Designing a Minibinder Against a YdhG-like Domain: A Walk Through the Variants

Our target is a YdhG-like domain-containing protein from Flavobacterium.

Target sequence: MSNPQKIKFKSVADFLKSLPSGEWEIVELLRELIFETVPEVNERLAYNVPFFYRNRRLAFIWPASVPWGNIKEGVALGFMHGNALLEMGAKPGSKVVRIVFKSVAEVDRDLVRQLLYEAVQNDNQFGKA

Starting minibinder, 63 residues: GLEELFEAMLAELKRRFPEVNSPKESEQAKRWIREILDNAKNLREILRDFQDLMDIIEDLFSN

The two are predicted to dock like this:
């Protein structure tokens, strides 16, 4: 079932229940990879989608069924500090990088883990000295 | 107050991202700014979250 734009999800569990099965599968895989790779991460909703916090905001997951993410199909995995991702297509000056997956098969797990490690490395600069 | 901060944040988004001036994008920006103001615990967090929002919007309009 699609989520009407005017309904604010109360929790990540409520967000997950709102997803079509195709999006749900991708979101769960991405969440699994994030928690496995960055076990200390804190997950909280912002803009009605999951954001993942360590020292600062690290990453977010934005499915097409939740409006305002500017995608028509699939699920976006976004990284707030795309500088770590320059070798993966991030442009100089662009801080956010997004990858859109239209199916579970498109999720390259090793690549996602690598991007998460690089994101953590960048996030370390915001930690205590 | 908060109303003045809201208007300043909206004005800054419209200045940096002319696309935000369209009715659809302006309403979206207002929703996101309100969420930042409703959920941040202090001014430092507001500014941090607003910078994050600007970074997201930059990505939306750069491609």
């Amino acid at each position: 079932m699609s989520n009407p734009q005017k309904i604010k999800f109360k929790s990540v569990a409520d967000f997950l229940k709102s997803l079509p099965s195709g999006e749900w599968e991708i979101v769960e895989l991405l969440r699994e990879l994030i928690f496995e790779t960055v076990p200390e991460v804190n997950e909280r909703l912002a803009y009605n989608v999951p954001f993942f916090y360590r020292n600062r905001r690290l990453a977010f997951i934005w499915p097409a069924s939740v409006p305002w993410g500017n995608i028509k199909e699939g699920v976006a995995l976004g990284f707030m500090h795309g500088n770590a991702l320059l070798e993966m297509g991030a442009k100089p000056g662009s801080k956010v990088v997004r990858i859109v997956f239209k199916s579970v098969a498109e999720v390259d797990r090793d690549l996602v883990r690598q991007l998460l490690y690089e994101a953590v490395q960048n996030d370390n600069q915001f930690g205590k000295a | 107050g908060l109303e003045e901060l809201f208007e300043a944040m909206l004005a800054e988004l419209k200045r940096r991202f002319p696309e935000v001036n369209s009715p659809k994008e302006s309403e979206q920006a207002k929703r996101w700014i309100r969420e930042i103001l409703d959920n941040a615990k202090n001014l430092r967090e507001i500014l941090r979250d607003f910078q994050d929002l600007m970074d997201i919007i930059e990505d939306l309009f750069s491609n």

Every structure and every effect on binding described here is computed by a structure prediction model; none of it has been measured in a laboratory.

1. Given D49W, the model would expect binding that is unaltered, so the starting design remains the running best. Position 49 is on the binder's helix 3, where the original aspartate only grazes the target's Y47 and R57. The new tryptophan lies against the target's Y53 and R57, a clear gain in contact. One possible reason it brings no benefit is that the mutation also gives up a negative charge beside a positive arginine.

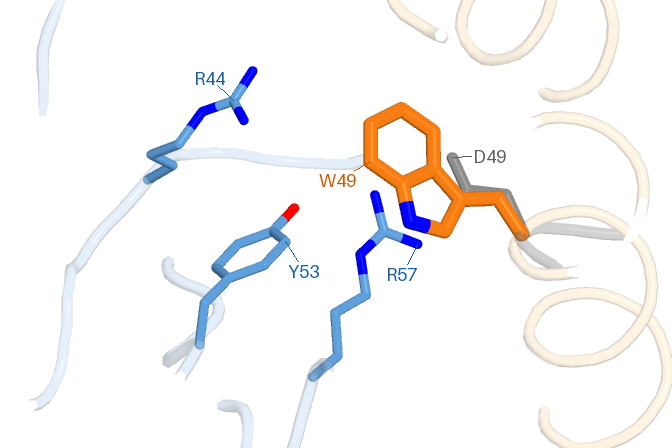
Close-up of D49W, with the old side chain in gray, the new one in orange and the target's R44, Y53 and R57 in blue. Throughout, dashed lines are the polar contacts of just the one model drawn; the discussion ignores those that don't recur across predictions.

2. D52N — predicted call: worse. The starting design stays. D52, also on helix 3, forms a salt bridge with the target's R57 and rests against the target's M80. Asparagine keeps the M80 contact but has no charge, so the salt bridge goes. Nearby, the binder's I56 and L60 pick up extra contacts with the target's Y47 and W62, yet the prediction still falls. Losing the charge pairing is the likeliest reason.

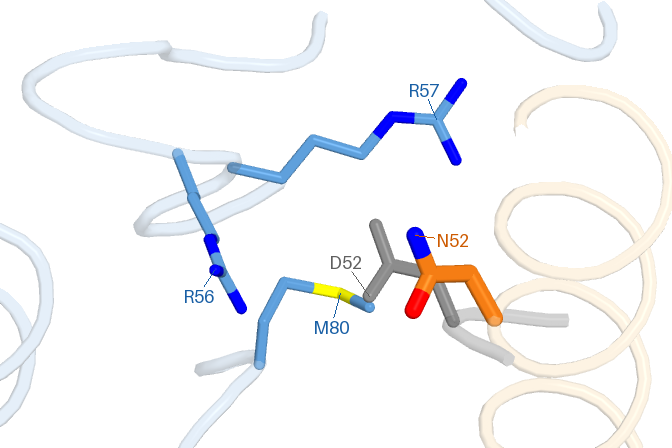
Close-up of D52N, with the old side chain in gray, the new one in orange and the target's R56, R57 and M80 in blue.

3. I36F vs. the running best: weaker, and by a large margin, in the model's prediction. We keep the starting design. I36 sits on helix 2 and makes only slight contact with the target's Y47. With phenylalanine there, the model no longer settles on a placement it trusts, so we can't read new contacts. Phenylalanine is bulkier than isoleucine, and the position may simply lack room for it.

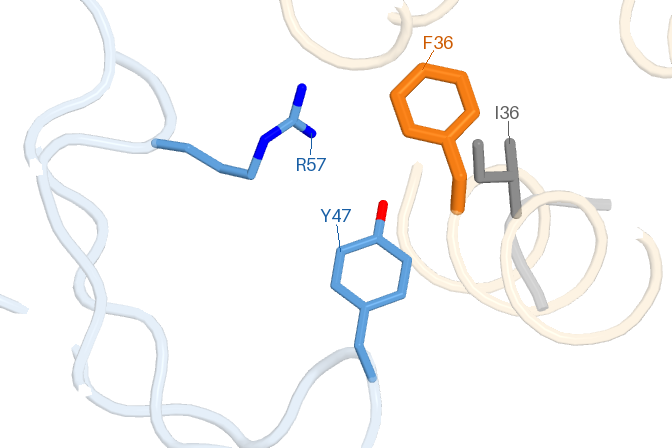
Close-up of I36F, with the old side chain in gray, the new one in orange and the target's Y47 and R57 in blue.

4. Given E35V, the model would expect binding that is greatly diminished, and the running best is still the starting design. One residue back on helix 2, the side chain of E35 hydrogen-bonds to the backbone of the target's Y47 and also lies against that tyrosine. Valine is greasy and cannot make that hydrogen bond. The variant's placement is too uncertain to show what replaces it, but the lost bond is a reasonable explanation.

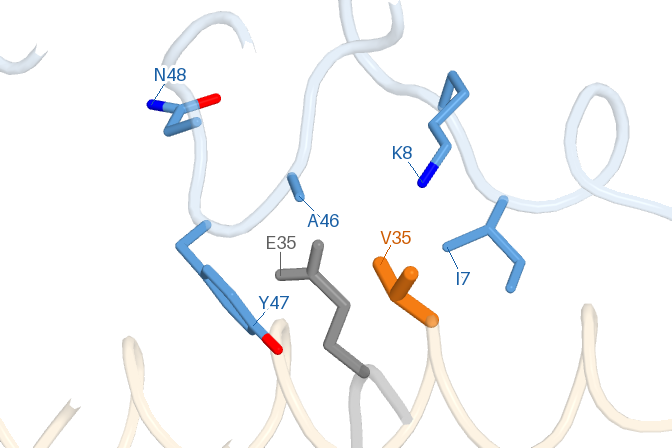
Close-up of E35V, with the old side chain in gray, the new one in orange and the target's I7, K8, A46, Y47 and N48 in blue.

5. D52I + D55N — predicted call: far worse. Neither mutation is carried forward. In the running best, D52 has its salt bridge with the target's R57 and its contact with M80, while D55 lightly touches the target's K95 and V96. The variant removes two negative charges from a helix that faces several positive residues, which may be why the model loses confidence in the pose. The two changes came together, so we can't divide the blame, though D52N alone was already predicted to be weaker.

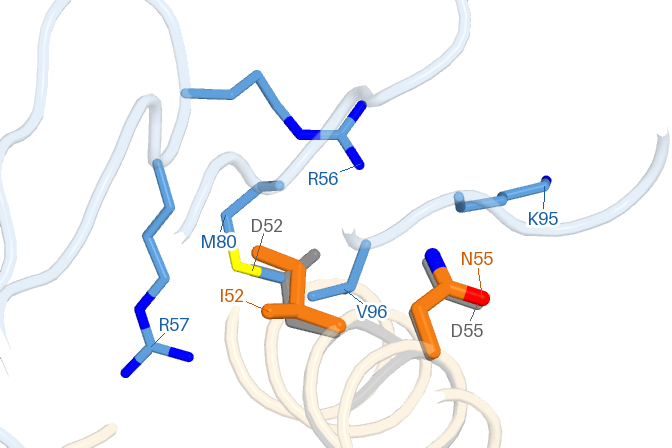
Close-up of D52I + D55N laid onto the earlier design's pose, with the old side chains in gray, the new ones in orange and the target's R56, R57, M80, K95 and V96 in blue.

6. I56L vs. the running best: stronger, by a large margin, in the model's prediction. This variant becomes the running best, and L56 is carried forward. On helix 3, I56 packs against the target's F51 and M80; L56 is modelled against Y47 and F60 instead. Around it, the binder's L60 now reaches the target's W62, F61 reaches W68, and the backbone of S62 hydrogen-bonds to N70. Isoleucine and leucine are equally greasy and much the same size, so the difference probably lies in their shape.

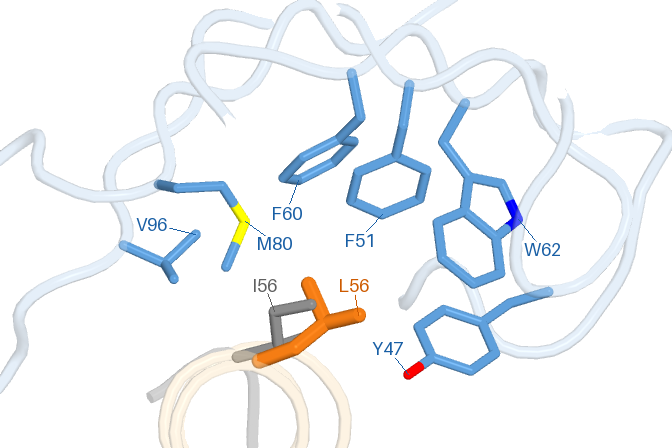
Close-up of I56L, with the old side chain in gray, the new one in orange and the target's Y47, F51, F60, W62, M80 and V96 in blue.

7. Given E25R + R48I, the model would expect binding that is improved. Both mutations join L56 in the running best. On helix 2, R25 still packs against the target's W68, just as E25 did. On helix 3, R48 had sat close to the target's R56, positive beside positive; I48 keeps the packing without the charge. Relief of that repulsion is a plausible contribution, but the mutations were not tested separately, so the credit stays shared. The model also shows D52 paired with the target's R57, and L56 now touching F51 and M80 as well.

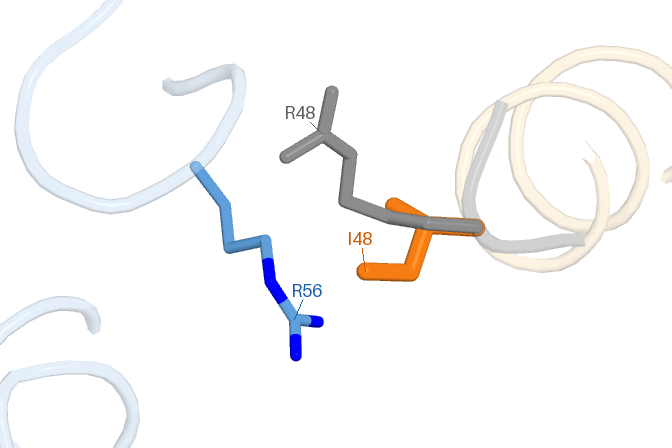
Close-up of R48I, with the old side chain in gray, the new one in orange and the target's R56 in blue.

8. N63Q — predicted call: no difference. The running best is unchanged. This is the binder's final residue, in a loose tail after helix 3. Asparagine there only brushes the target's N70, and the longer glutamine makes no lasting contact at all. Both side chains are polar and uncharged, and there was little contact to lose.

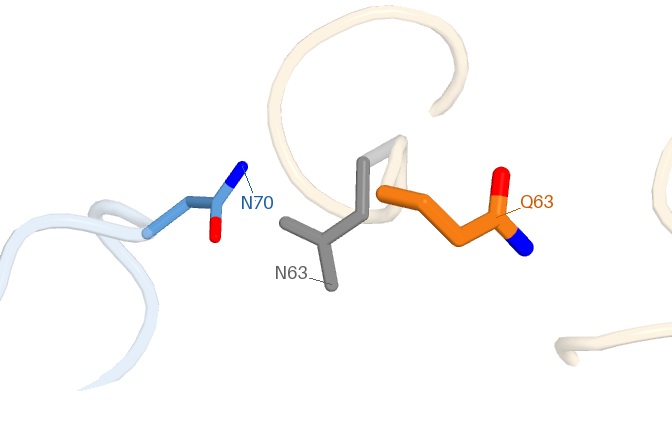
Close-up of N63Q, with the old side chain in gray, the new one in orange and the target's N70 in blue.

9. I36V vs. the running best: weaker, in the model's prediction, so isoleucine stays. We are back on helix 2, at the position where phenylalanine fared badly. Valine is smaller than isoleucine and touches the target's Y47 just as lightly. The changes show up elsewhere: Q28 loses a hydrogen bond to the target's W68, D52 loses its salt bridge with R57, and L56 lets go of F51, while E35 gains contact with A46. With a larger and a smaller side chain both disfavored, isoleucine's size may be what suits this spot.

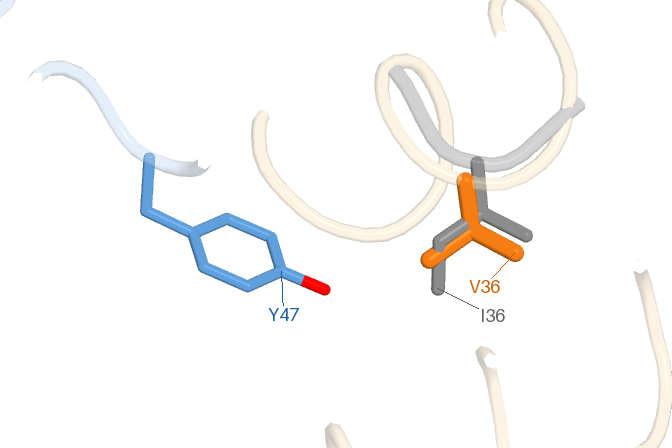
Close-up of I36V, with the old side chain in gray, the new one in orange and the target's Y47 in blue.

10. Given K24A, the model would expect binding that is unaltered, and the running best keeps its lysine. K24 is on helix 2, against the target's W68. Alanine is much shorter and carries no charge, yet it is modelled against the same tryptophan. That suggests the lysine's length and charge add little here.

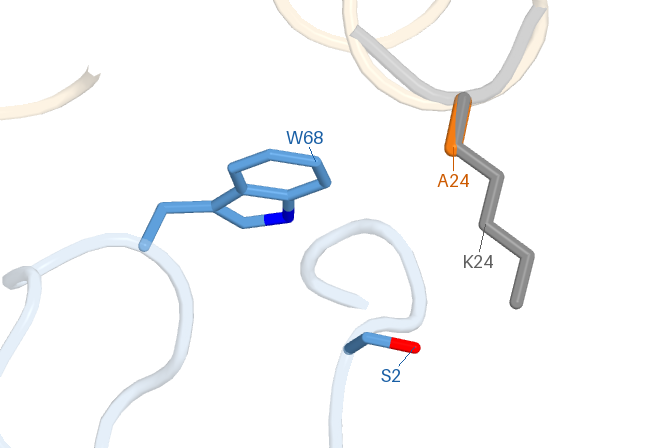
Close-up of K24A, with the old side chain in gray, the new one in orange and the target's S2 and W68 in blue.

11. I36V + L60I — predicted call: worse. The running best stands. V36 again only skims the target's Y47. On helix 3, I60 keeps what L60 had: packing on the target's W62 and G69, and a hydrogen bond from its backbone to N70. Around W68 there is a reshuffle, with K24 and R25 moving off, R31 moving on, and Q28 losing its hydrogen bond. I36V alone was already predicted to be weaker, so this pair does not tell us what L60I does by itself.

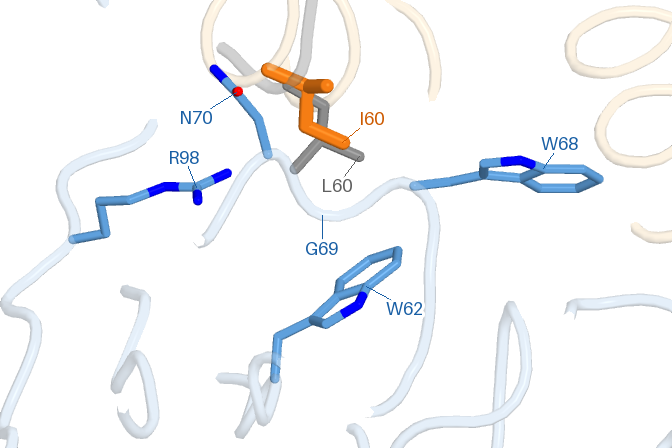
Close-up of L60I in the double variant, with the old side chain in gray, the new one in orange and the target's W62, W68, G69, N70 and R98 in blue.

12. L60I vs. the running best: weaker, in the model's prediction, and leucine remains. Now the mutation stands alone. I60 still packs on the target's W62 and keeps its backbone hydrogen bond to N70, but it touches W68 rather than G69. The binder's W32 loses its contact with W62, and S62 loses its own backbone hydrogen bond to N70. Both residues are greasy, so a difference in shape is the most natural explanation.

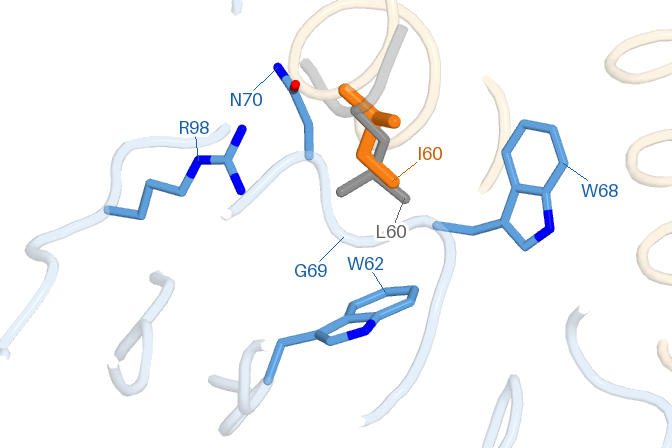
Close-up of L60I on its own, with the old side chain in gray, the new one in orange and the target's W62, W68, G69, N70 and R98 in blue.

13. Given A40S, the model would expect binding that is unaltered. The running best is kept. Position 40 lies in the loop between helices 2 and 3, and neither alanine nor serine has any lasting contact with the target. Serine adds a small polar group where the target is out of reach, so a flat result is unsurprising.

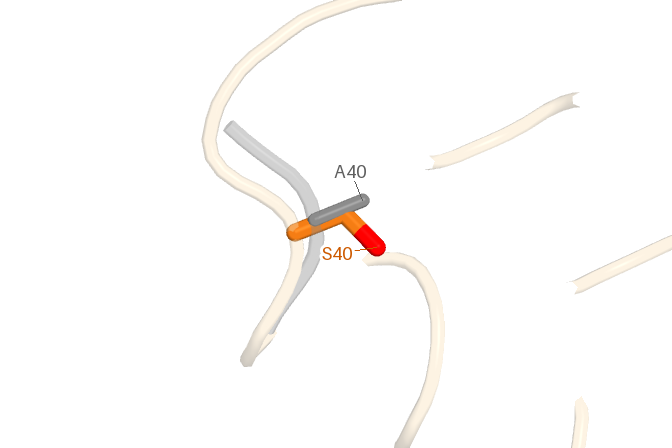
Close-up of A40S, with the old side chain in gray, the new one in orange and no target residue close enough to be drawn.

14. Q28R — predicted call: far worse. Glutamine stays in the running best. On helix 2, Q28 both packs against the target's W68 and hydrogen-bonds to it; arginine keeps the packing but loses the bond. K24 and R25 also leave W68, R31 moves onto it, and the salt bridge between D52 and the target's R57 disappears. Arginine is larger and adds another positive charge to a helix that already has K24 and R25 close by, which may crowd this corner.

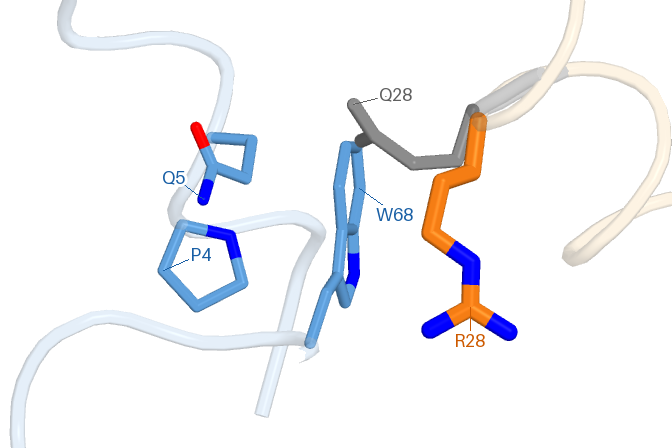
Close-up of Q28R, with the old side chain in gray, the new one in orange and the target's P4, Q5 and W68 in blue.

15. L13M + K41P vs. the running best: equivalent, in the model's prediction. Neither mutation is carried forward. L13 is on helix 1 and K41 is in the loop before helix 3; neither touches the target, before or after. The modelled salt bridge between D52 and the target's R57 does vanish, with no predicted cost. That is a useful caution: the bridge's presence in a model does not, by itself, settle the ranking.

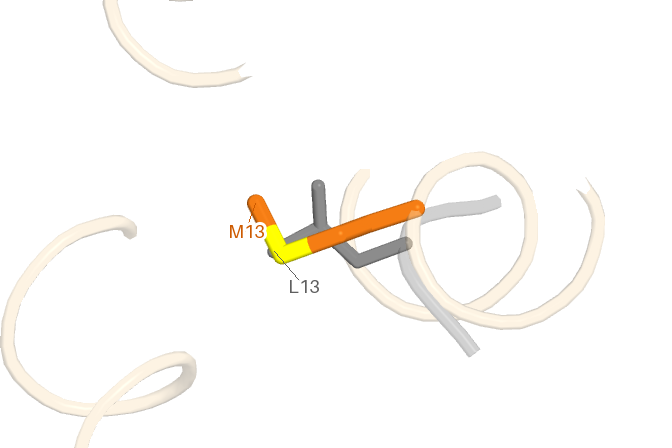
Close-up of L13M, with the old side chain in gray, the new one in orange and no target residue close enough to be drawn.

16. Given E19G, the model would expect binding that is unaltered, and the running best keeps E19. This loop position, between helices 1 and 2, is away from the target with either residue. The backbone hydrogen bond from S62 to the target's N70 drops out of the model, again without a predicted penalty, so that bond looks dispensable.

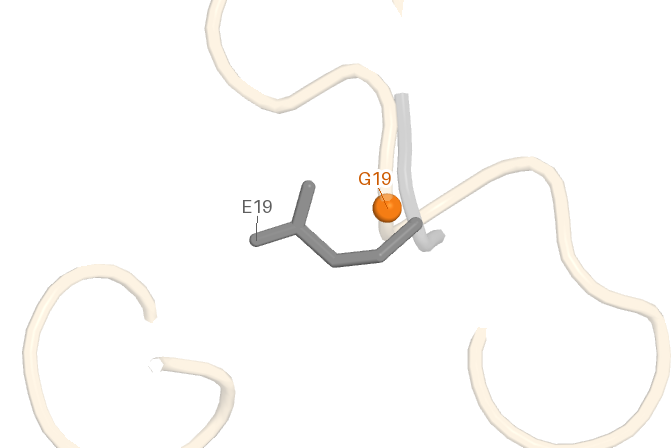
Close-up of E19G, with the old side chain in gray, the new one in orange and no target residue close enough to be drawn.

17. L56T — predicted call: far worse. Leucine stays. In the running best, L56 touches the target's Y47, F51, F60 and M80, a thoroughly greasy set of neighbors. Threonine is smaller and more polar, and the model can no longer place the variant with confidence. A poor match between a polar side chain and a greasy pocket is the likely reason.

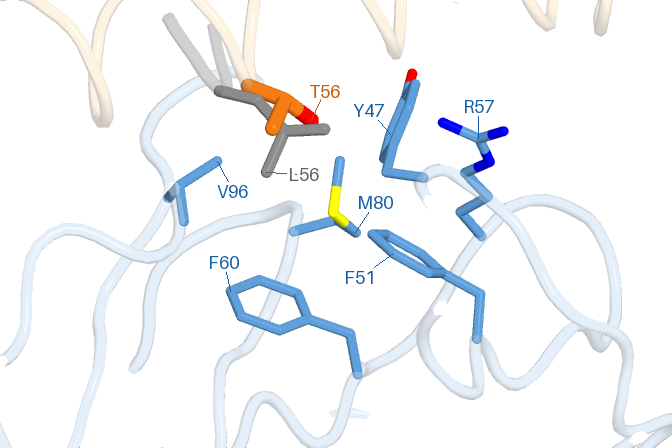
Close-up of L56T, with the old side chain in gray, the new one in orange and the target's Y47, F51, R57, F60, M80 and V96 in blue.

18. L60H vs. the running best: weaker, by a large margin, in the model's prediction. The mutation is not kept. On paper histidine gains: it packs on the target's F60, W62, G69 and R98, and its side chain hydrogen-bonds to the backbone of W68. It loses L60's backbone bond to N70, and S62 loses its own. Histidine's polarity may suit these greasy surroundings poorly, but the contact list alone doesn't explain so large a drop.

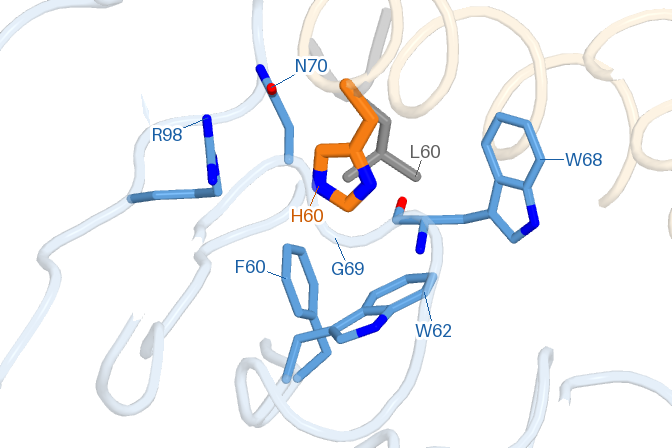
Close-up of L60H, with the old side chain in gray, the new one in orange and the target's F60, W62, W68, G69, N70 and R98 in blue.

So the overall best is the starting design with I56L, E25R and R48I, predicted to bind far better than the start.

Final sequence: GLEELFEAMLAELKRRFPEVNSPKRSEQAKRWIREILDNAKNLREILIDFQDLMDLIEDLFSN

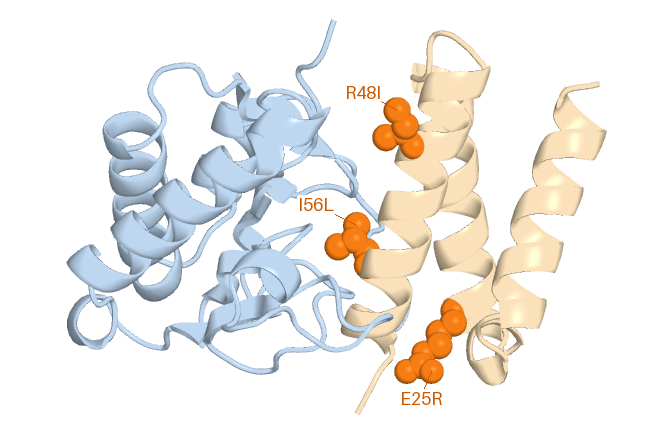
The whole final complex, with the target in pale blue, the binder in pale orange and the side chains that differ from the start as orange spheres.

What does this target want from a binder? The predictions favor a greasy ridge on helix 3, set against the target's aromatic patch. Position 56 wants leucine: isoleucine and threonine both ranked well below it. Position 60 also favors leucine, with isoleucine weaker and histidine much weaker, so avoid treating greasy residues as interchangeable, or counting contacts as proof of a gain.

On helix 2, position 35 favors glutamate, which can reach the backbone of the target's Y47; valine did badly. Position 28 favors glutamine over arginine beside W68. Position 36 favors isoleucine, with both valine and phenylalanine predicted to be weaker. Position 24 is forgiving.

The target's R56, R57, K95 and R98 make charge important. The predictions favor a negative residue at 52, although its salt bridge came and went without always changing the outcome. D55 was changed only alongside D52, so its own value is open. Near R56, a neutral, greasy residue at 48 looks preferable to a positive one, but that change arrived with E25R and was never isolated. The binder's R44 still sits near R56 and was not tested, nor were W32, L53 and D59, which all touch the target in the final model. Away from the interface, the changes tried made little predicted difference.